The site on the bacterial molybdopterin synthase sulfur carrier subunit poses a problem of mixed chemistry. Its strands expose aliphatic and aromatic side chains alongside acidic, basic and polar groups, so a binder has to cover nonpolar surface while accommodating the charges beside it.

Target sequence: MINQEITPGFITVEFLGIPKLKAGVPFCKAPAGSLSSIINNLKNRFPKLSQEFLPSPSGKSHVLYSLNGDYFLNDPDTILLDGQQLLIISADAGG

The starting design is a helical minibinder of 84 residues: SAMRAKQEEFTRIFNTLLGILKVDLDQLPKKYDGLKQKKLKQAAGYQNKFNSQIKDGELDAAFKTIKQFLAFFRKAARIVDILQ

Co-folded model of the target and the binder:
């Protein structure tokens, strides 16, 4: 095996709308990885971003997840890489 | 129909962004009312374009308009964060 250096990556999370109010900051860093792992990391760090404001991604969710503002993400297994941005956007808690 | 479902999805996305933008702009101090009105006028331009594209069934164009509006919205939100 050739020497391999695994460098952990970080993404920038941008909160827009209600998530920004609940997080109390407009941005934060999170470890790169699957969308589901990033969401779980954020839930642990921001108690006010409960399941209600960070639901599992879906095409019908009241919370919009966007990669870099270029794509809307509906698959919790989507991998985000070092230097990418995750936008978390909601006008309400749902329904 | 699949087309109607996409129209509904895209409209939901656009209206979500527009609703948030209006709430964010309402947070600006009164001395920035001119800026607020300018941003609302620009948003109305995006809304008119999007509505026309949805009405005409131009889904690829409508989605491109959503991405452009999202970029505009993100800039406006950062401005509000700085000025409030």
């Amino acid at each position: 095996m050739i020497n391999q250096e695994i460098t952990p990556g970080f993404i920038t999370v941008e909160f827009l709308g209600i998530p920004k109010l609940k997080a109390g900051v407009p941005f934060c860093k999170a470890p790169a990885g699957s969308l589901s792992s990033i969401i779980n990391n954020l839930k642990n760090r921001f108690p006010k971003l409960s399941q209600e404001f960070l639901p599992s991604p879906s095409g019908k969710s009241h919370v919009l997840y966007s990669l870099n503002g270029d794509y809307f993400l509906n698959d919790p297994d989507t991998i985000l890489l070092d230097g990418q941005q995750l936008l978390i956007i909601s006008a309400d808690a749902g329904g | 129909s699949a087309m109607r479902a996409k129209q509904e999805e895209f409209t939901r996305i656009f209206n979500t962004l527009l609703g948030i933008l209006k709430v964010d702009l309402d947070q600006l101090p009164k001395k920035y009312d001119g800026l607020k009105q300018k941003k609302l006028k620009q948003a109305a331009g995006y809304q008119n374009k999007f509505n026309s594209q949805i009405k005409d069934g131009e889904l690829d164009a409508a989605f491109k308009t959503i991405k452009q509006f999202l970029a505009f919205f993100r800039k406006a939100a950062r401005i509000v964060d700085i000025l409030q």

All structures and binding outcomes here are computed predictions, with no affinity measurements behind them. Each mutant is made from, and compared with, the best design so far, called the reference. Substitutions are always in the binder.

Provided D24N and I66V are both present, the binder's hold on the target is predicted to loosen greatly. Ile66 in helix 3 rests against the target's Phe72, which the shorter valine only grazes. In helix 1, Asn24 loses the faint contact that Asp24 has with target Lys20. Either loss may contribute, and the starting design remains the reference.

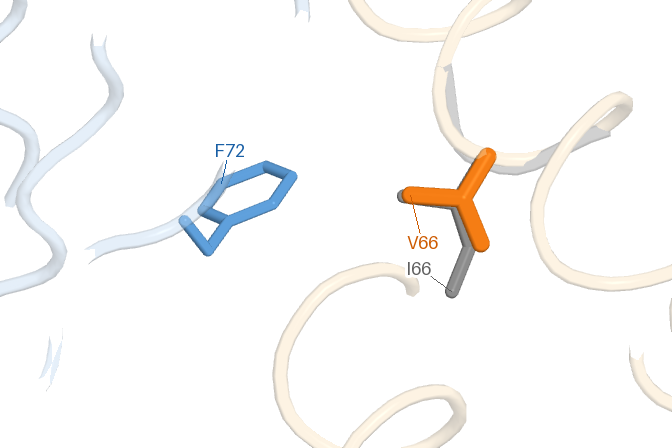
I66V beside target Phe72, with the old side chain in gray, the new one in orange and the target's residues in blue. Throughout, dashed lines are the polar contacts of just the one model drawn; the text goes by what most predictions agree on, which may be fewer bonds.

For the binder carrying R74G, predicted association is strongly disfavored relative to the reference. Arg74 in helix 3 forms a salt bridge with the target's Glu14, hydrogen-bonds to its Gln85 and lies against its Leu87. Glycine has no side chain to do this and may also weaken the helix. The mutant cannot be placed reliably on the target.

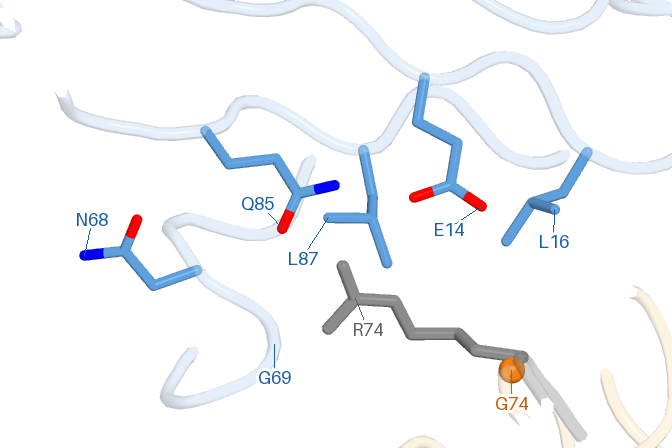
R74G with target Glu14, Gln85, Leu87 and their neighbors.

For the R4E mutant, the computed affinity holds steady. Neither side chain at this helix 1 position makes lasting contact with the target, which probably explains why reversing the charge matters so little. The substitution is not kept.

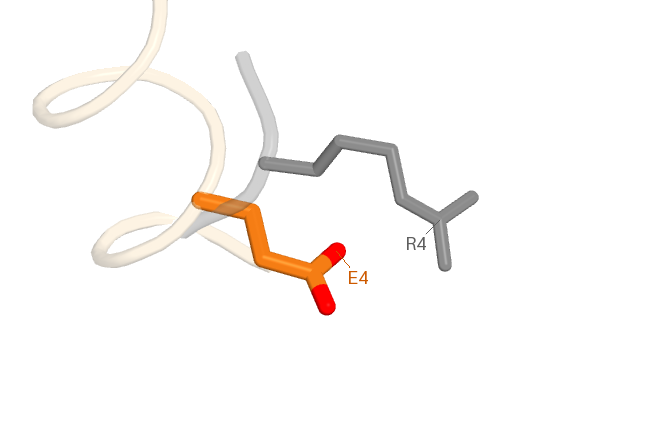
R4E, with no target residue close enough to draw.

L17I yields a binder that is predicted to grip the target more firmly than the reference. Leu17 in helix 1 lies against target Ile89, whereas isoleucine has no persistent partner on the target, so the contacts do not explain the gain. This mutant becomes the reference.

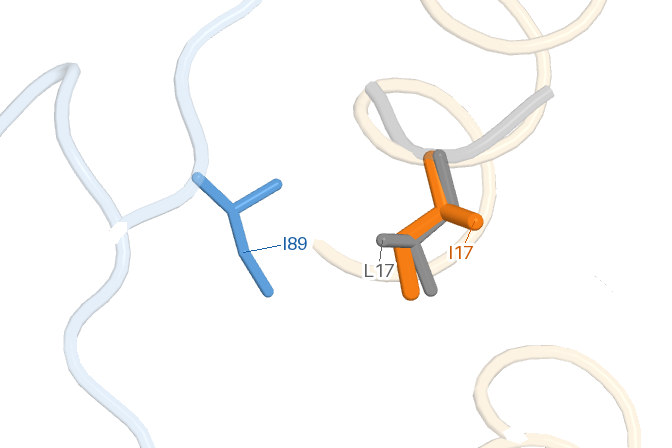
L17I and target Ile89.

The R12H substitution is neutral for predicted binding. Arg12 in helix 1 hydrogen-bonds to the target backbone at Gly59 and Ser61, while histidine merely brushes target Leu64. Those bonds appear dispensable, perhaps because water can replace them. The reference keeps Arg12.

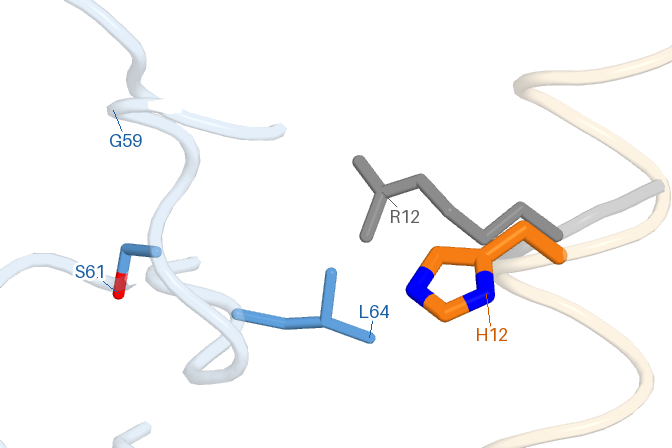
R12H with target Gly59, Ser61 and Leu64.

Set against the reference, the F73Y mutant is indistinguishable in modelled binding. Either ring in helix 3 sits against target Leu16. Elsewhere, the binder's Ile20, Val23 and Asp24 gain contacts with the target's Leu16, Ile18 and Lys20 respectively, the last a salt bridge, while binder Leu70 leaves target Leu87. These changes may offset one another, and Phe73 stays.

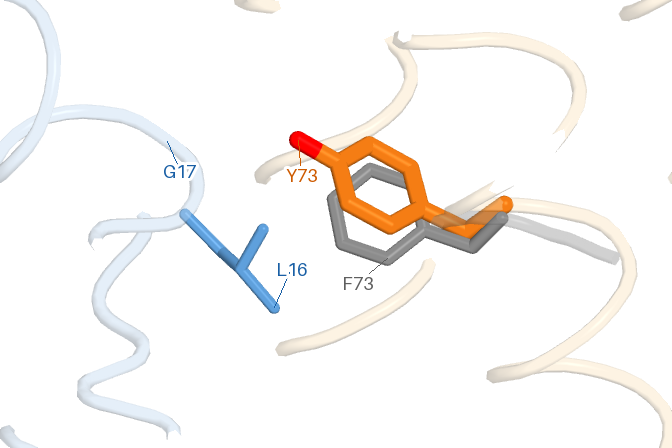
F73Y with target Leu16 and Gly17.

With I20F and I66R both present, the binder's hold is expected to loosen sharply. Phe20 in helix 1 keeps isoleucine's contacts with target Ile89, Ser90 and Ala91 and adds target Leu64, and Arg66 still meets target Phe72. However, the binder shifts: its Phe63 moves from the target's Phe72 to Asp70 and Tyr71, and its Val23 reaches target Ala91. Binder Ile13 and Leu70 lose target Leu64 and Leu87 respectively. The added bulk, a charge amid nonpolar packing, or both could be responsible.

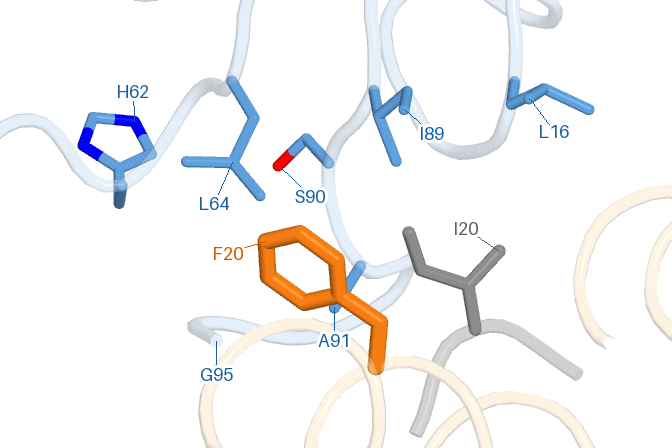
I20F among target residues including Leu64, Ile89, Ser90 and Ala91.

For the binder carrying L70S, computed association is heavily disfavored. Leu70 in helix 3 covers the target's Gly69 and Leu87, and with serine no dependable bound arrangement emerges. A small polar side chain probably cannot replace the nonpolar surface that leucine buries.

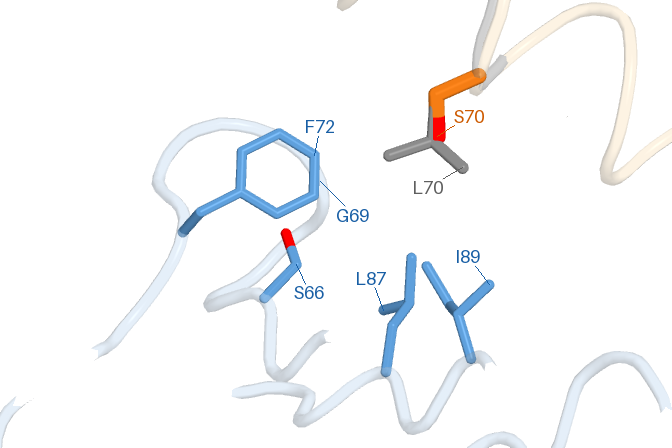
L70S laid onto the reference's pose, with target Ser66, Gly69, Phe72, Leu87 and Ile89.

For the mutant combining E9S and R74L, predicted affinity declines steeply, and the binder's placement becomes uncertain. Glu9 in helix 1 only skims target Asn74, whereas binder Arg74 makes polar bonds to target Glu14 and Gln85 that leucine cannot form. Given R74G, losing the arginine is the likelier cause, though the pair does not isolate it.

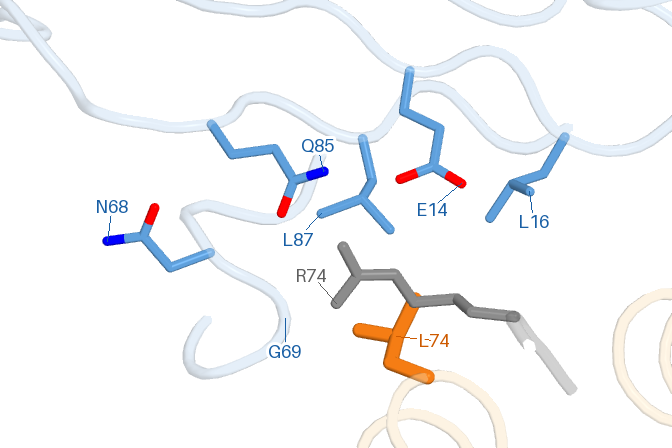
R74L with target Glu14, Gln85, Leu87 and nearby residues.

S52Q yields a binder expected to grip the target just as firmly as the reference. The position lies in helix 2, where neither serine nor glutamine consistently engages the target, and the substitution is not carried forward.

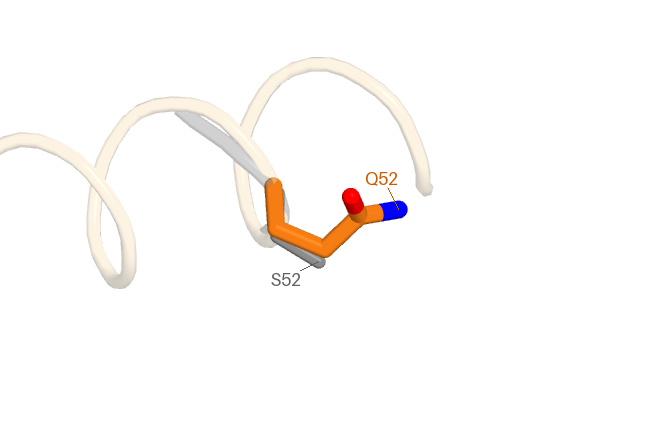
S52Q, with no target residue near enough to show.

The E9D substitution hurts predicted binding. Shortening the side chain keeps its charge and trades a glancing contact with target Asn74 for one with target Gly59. Such faint contacts explain little, though aspartate's lower helix propensity may play a part.

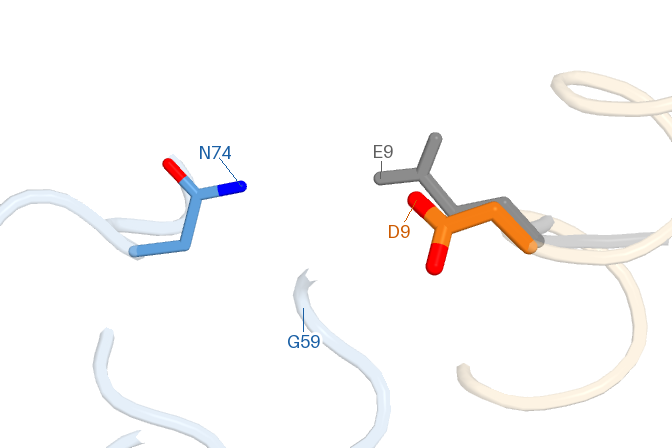
E9D with target Gly59 and Asn74.

Compared with the reference, the I13K mutant is inferior in modelled binding. Like isoleucine, lysine reaches from helix 1 to the target's Leu64 and Phe72, and binder Leu70 even gains a contact with target Ile89. Lysine's flexible, charged chain presumably fits this nonpolar patch less well than the compact isoleucine.

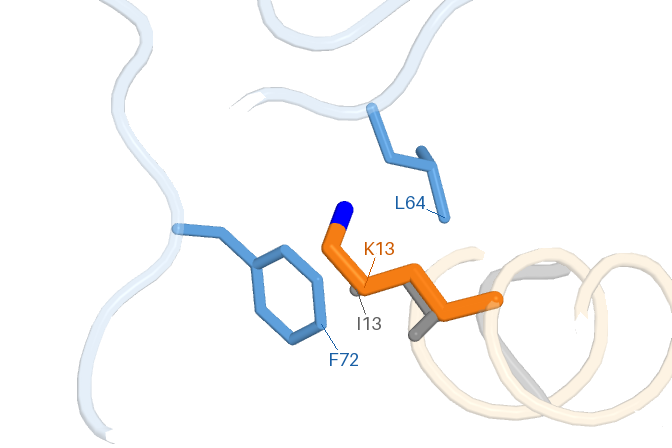
I13K with target Leu64 and Phe72.

Provided E9L and F63S are present together, the predicted hold loosens greatly. Leu9 gives up the light contact with target Asn74, and Ser63 in helix 3 loses the ring-to-ring packing of Phe63 with target Phe72. A new salt bridge from binder Lys67 to target Asp70 does not compensate. The aromatic loss is a plausible cause, but E9D shows that position 9 can matter too.

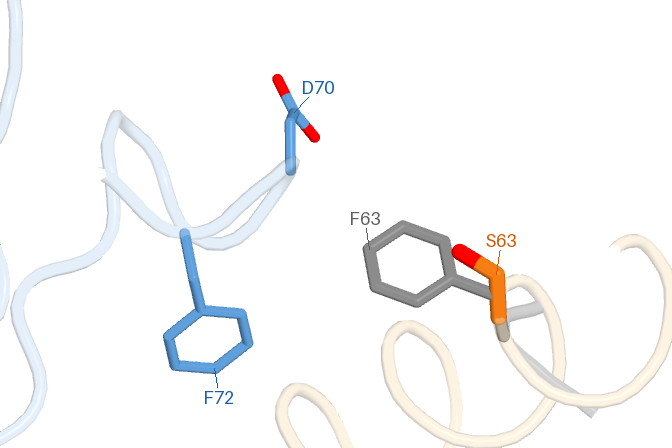
F63S with target Asp70 and Phe72.

For the binder carrying R12Y and L70A, modelled association is strongly disfavored, and no trustworthy complex is obtained. The pair removes the arginine that bonds to the target backbone and the leucine that covers target Gly69 and Leu87. The results for R12H and L70S cast suspicion on the alanine, although tyrosine is not tested alone.

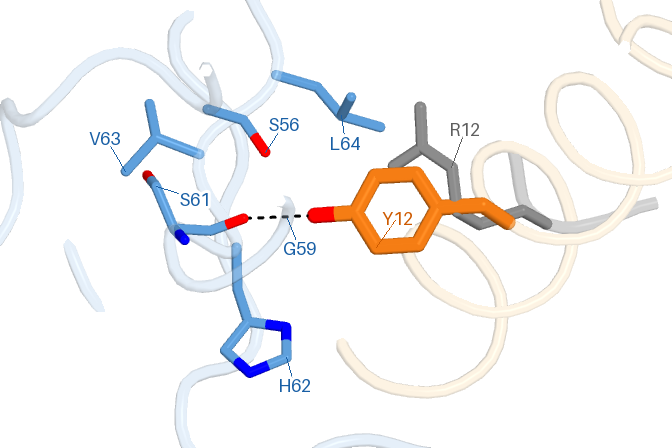
R12Y with target residues including Gly59, Ser61 and Leu64.

For the T11I mutant, predicted affinity is essentially unchanged. Neither residue at this helix 1 position stays in contact with the target. A salt bridge appears between binder Arg78 and target Glu14 without evident benefit, and Thr11 is retained.

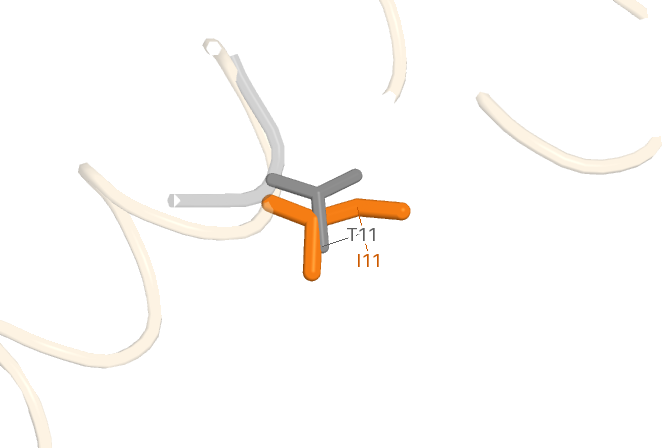
T11I, with no target residue within drawing range.

I13L yields a binder predicted to grip far less firmly than the reference. Leucine still touches target Leu64 and Phe72, and binder Asp24 gains a salt bridge to target Lys20, so the contacts do not account for the drop. Together with I13K, this suggests that the patch favors isoleucine's particular branching, and that hydrophobicity alone is not enough.

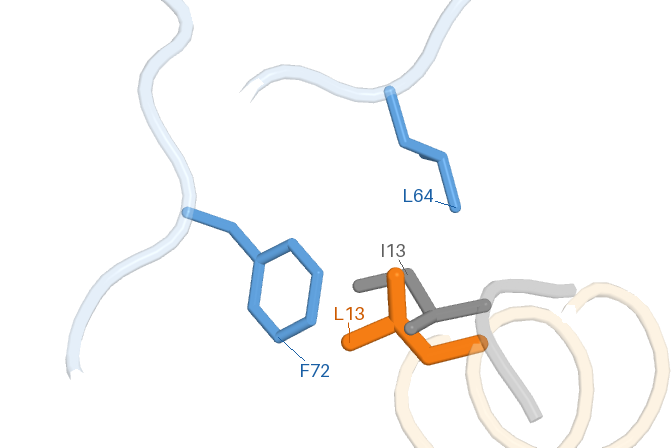
I13L with target Leu64 and Phe72.

The T16V substitution hurts computed binding. Both residues lie against target Leu64 from helix 1, and they differ only in a methyl replacing a hydroxyl. The unchanged contact offers no explanation, though the hydroxyl may suit a partly solvated position.

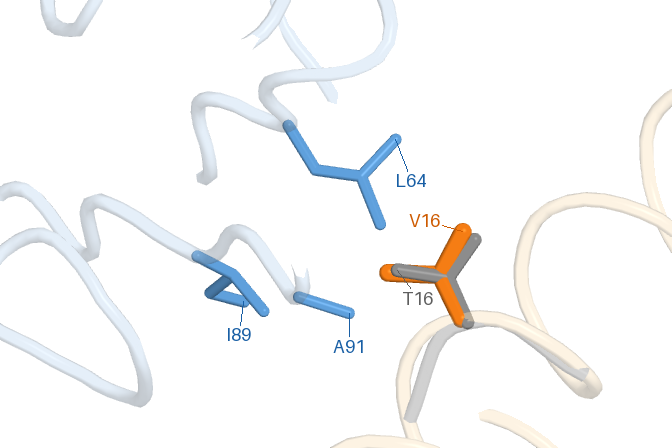
T16V with target Leu64, Ile89 and Ala91.

Set against the reference, the mutant with I20A and F73L is superior in predicted binding. Ile20 presses on target Ile89, Ser90 and Ala91, whereas alanine only grazes these and the target's Leu16 and Gly17. Leu73 preserves phenylalanine's contact with target Leu16. Binder Thr16 now reaches target Ile89, and binder Val23 settles against target Gly17 and Ile18. Smaller side chains may let helix 1 seat more closely, but neither substitution can be credited alone. Both join L17I in the new reference.

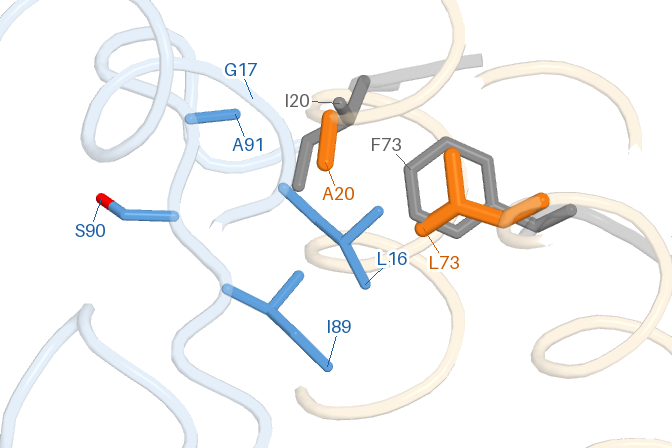
I20A and F73L with target Leu16, Gly17, Ile89, Ser90 and Ala91.

With D24E present, the binder's hold is expected to stay as it is. Asp24 in this reference hydrogen-bonds to the backbone of target Gly17 and forms a salt bridge with target Lys20. Glutamate keeps both and adds packing against the same residues, while binder Arg12 comes near the like-charged target Lys60. Either acid appears to serve, and Asp24 stays.

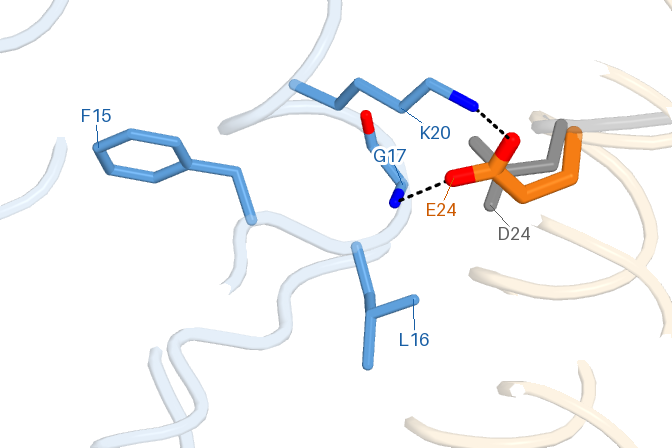
D24E with target Phe15, Leu16, Gly17 and Lys20.

The best design overall carries L17I, I20A and F73L, and is predicted to bind far better than the start, with a confidently modelled interface.

Its sequence is: SAMRAKQEEFTRIFNTILGALKVDLDQLPKKYDGLKQKKLKQAAGYQNKFNSQIKDGELDAAFKTIKQFLAFLRKAARIVDILQ

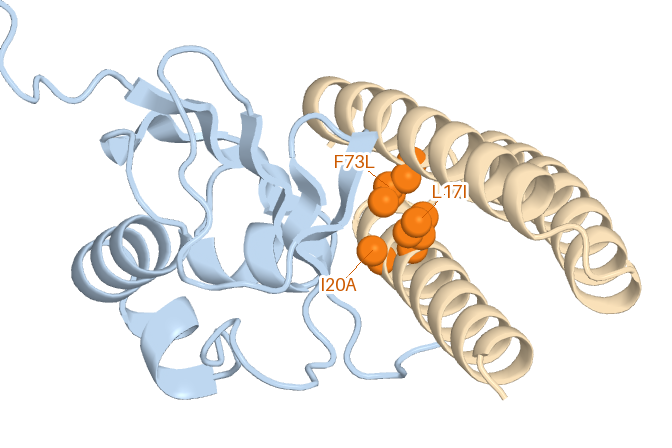
The whole final complex, with the target in pale blue, the binder in pale orange and the side chains that differ from the start as orange spheres.

The predictions favor a binder that lays nonpolar side chains from helices 1 and 3 across the target's strands. The clearest preferences are isoleucine at 13 against target Leu64 and Phe72, leucine at 70 over target Gly69 and Leu87, and arginine at 74 to engage target Glu14 and Gln85. Binder Phe63 and Ile66 also cover target Phe72, although their importance is inferred from double mutants. Along helix 1, glutamate is favored over aspartate at 9, threonine over valine at 16 and isoleucine over leucine at 17, and alanine at 20 does well in combination with leucine at 73. Around this core, the final model pairs binder Asp24 and Asp81 with target Lys20, and binder Arg78 with target Glu14.

The predictions argue against shrinking the binder's Leu70, removing its Arg74 or replacing its Ile13, even with leucine. They also disfavor the tested pairs that trim binder position 63 or 66, or that combine bulk at 20 with charge at 66. The substitutions at binder positions 4, 11 and 52, which lack steady contact with the target, offer no predicted gain.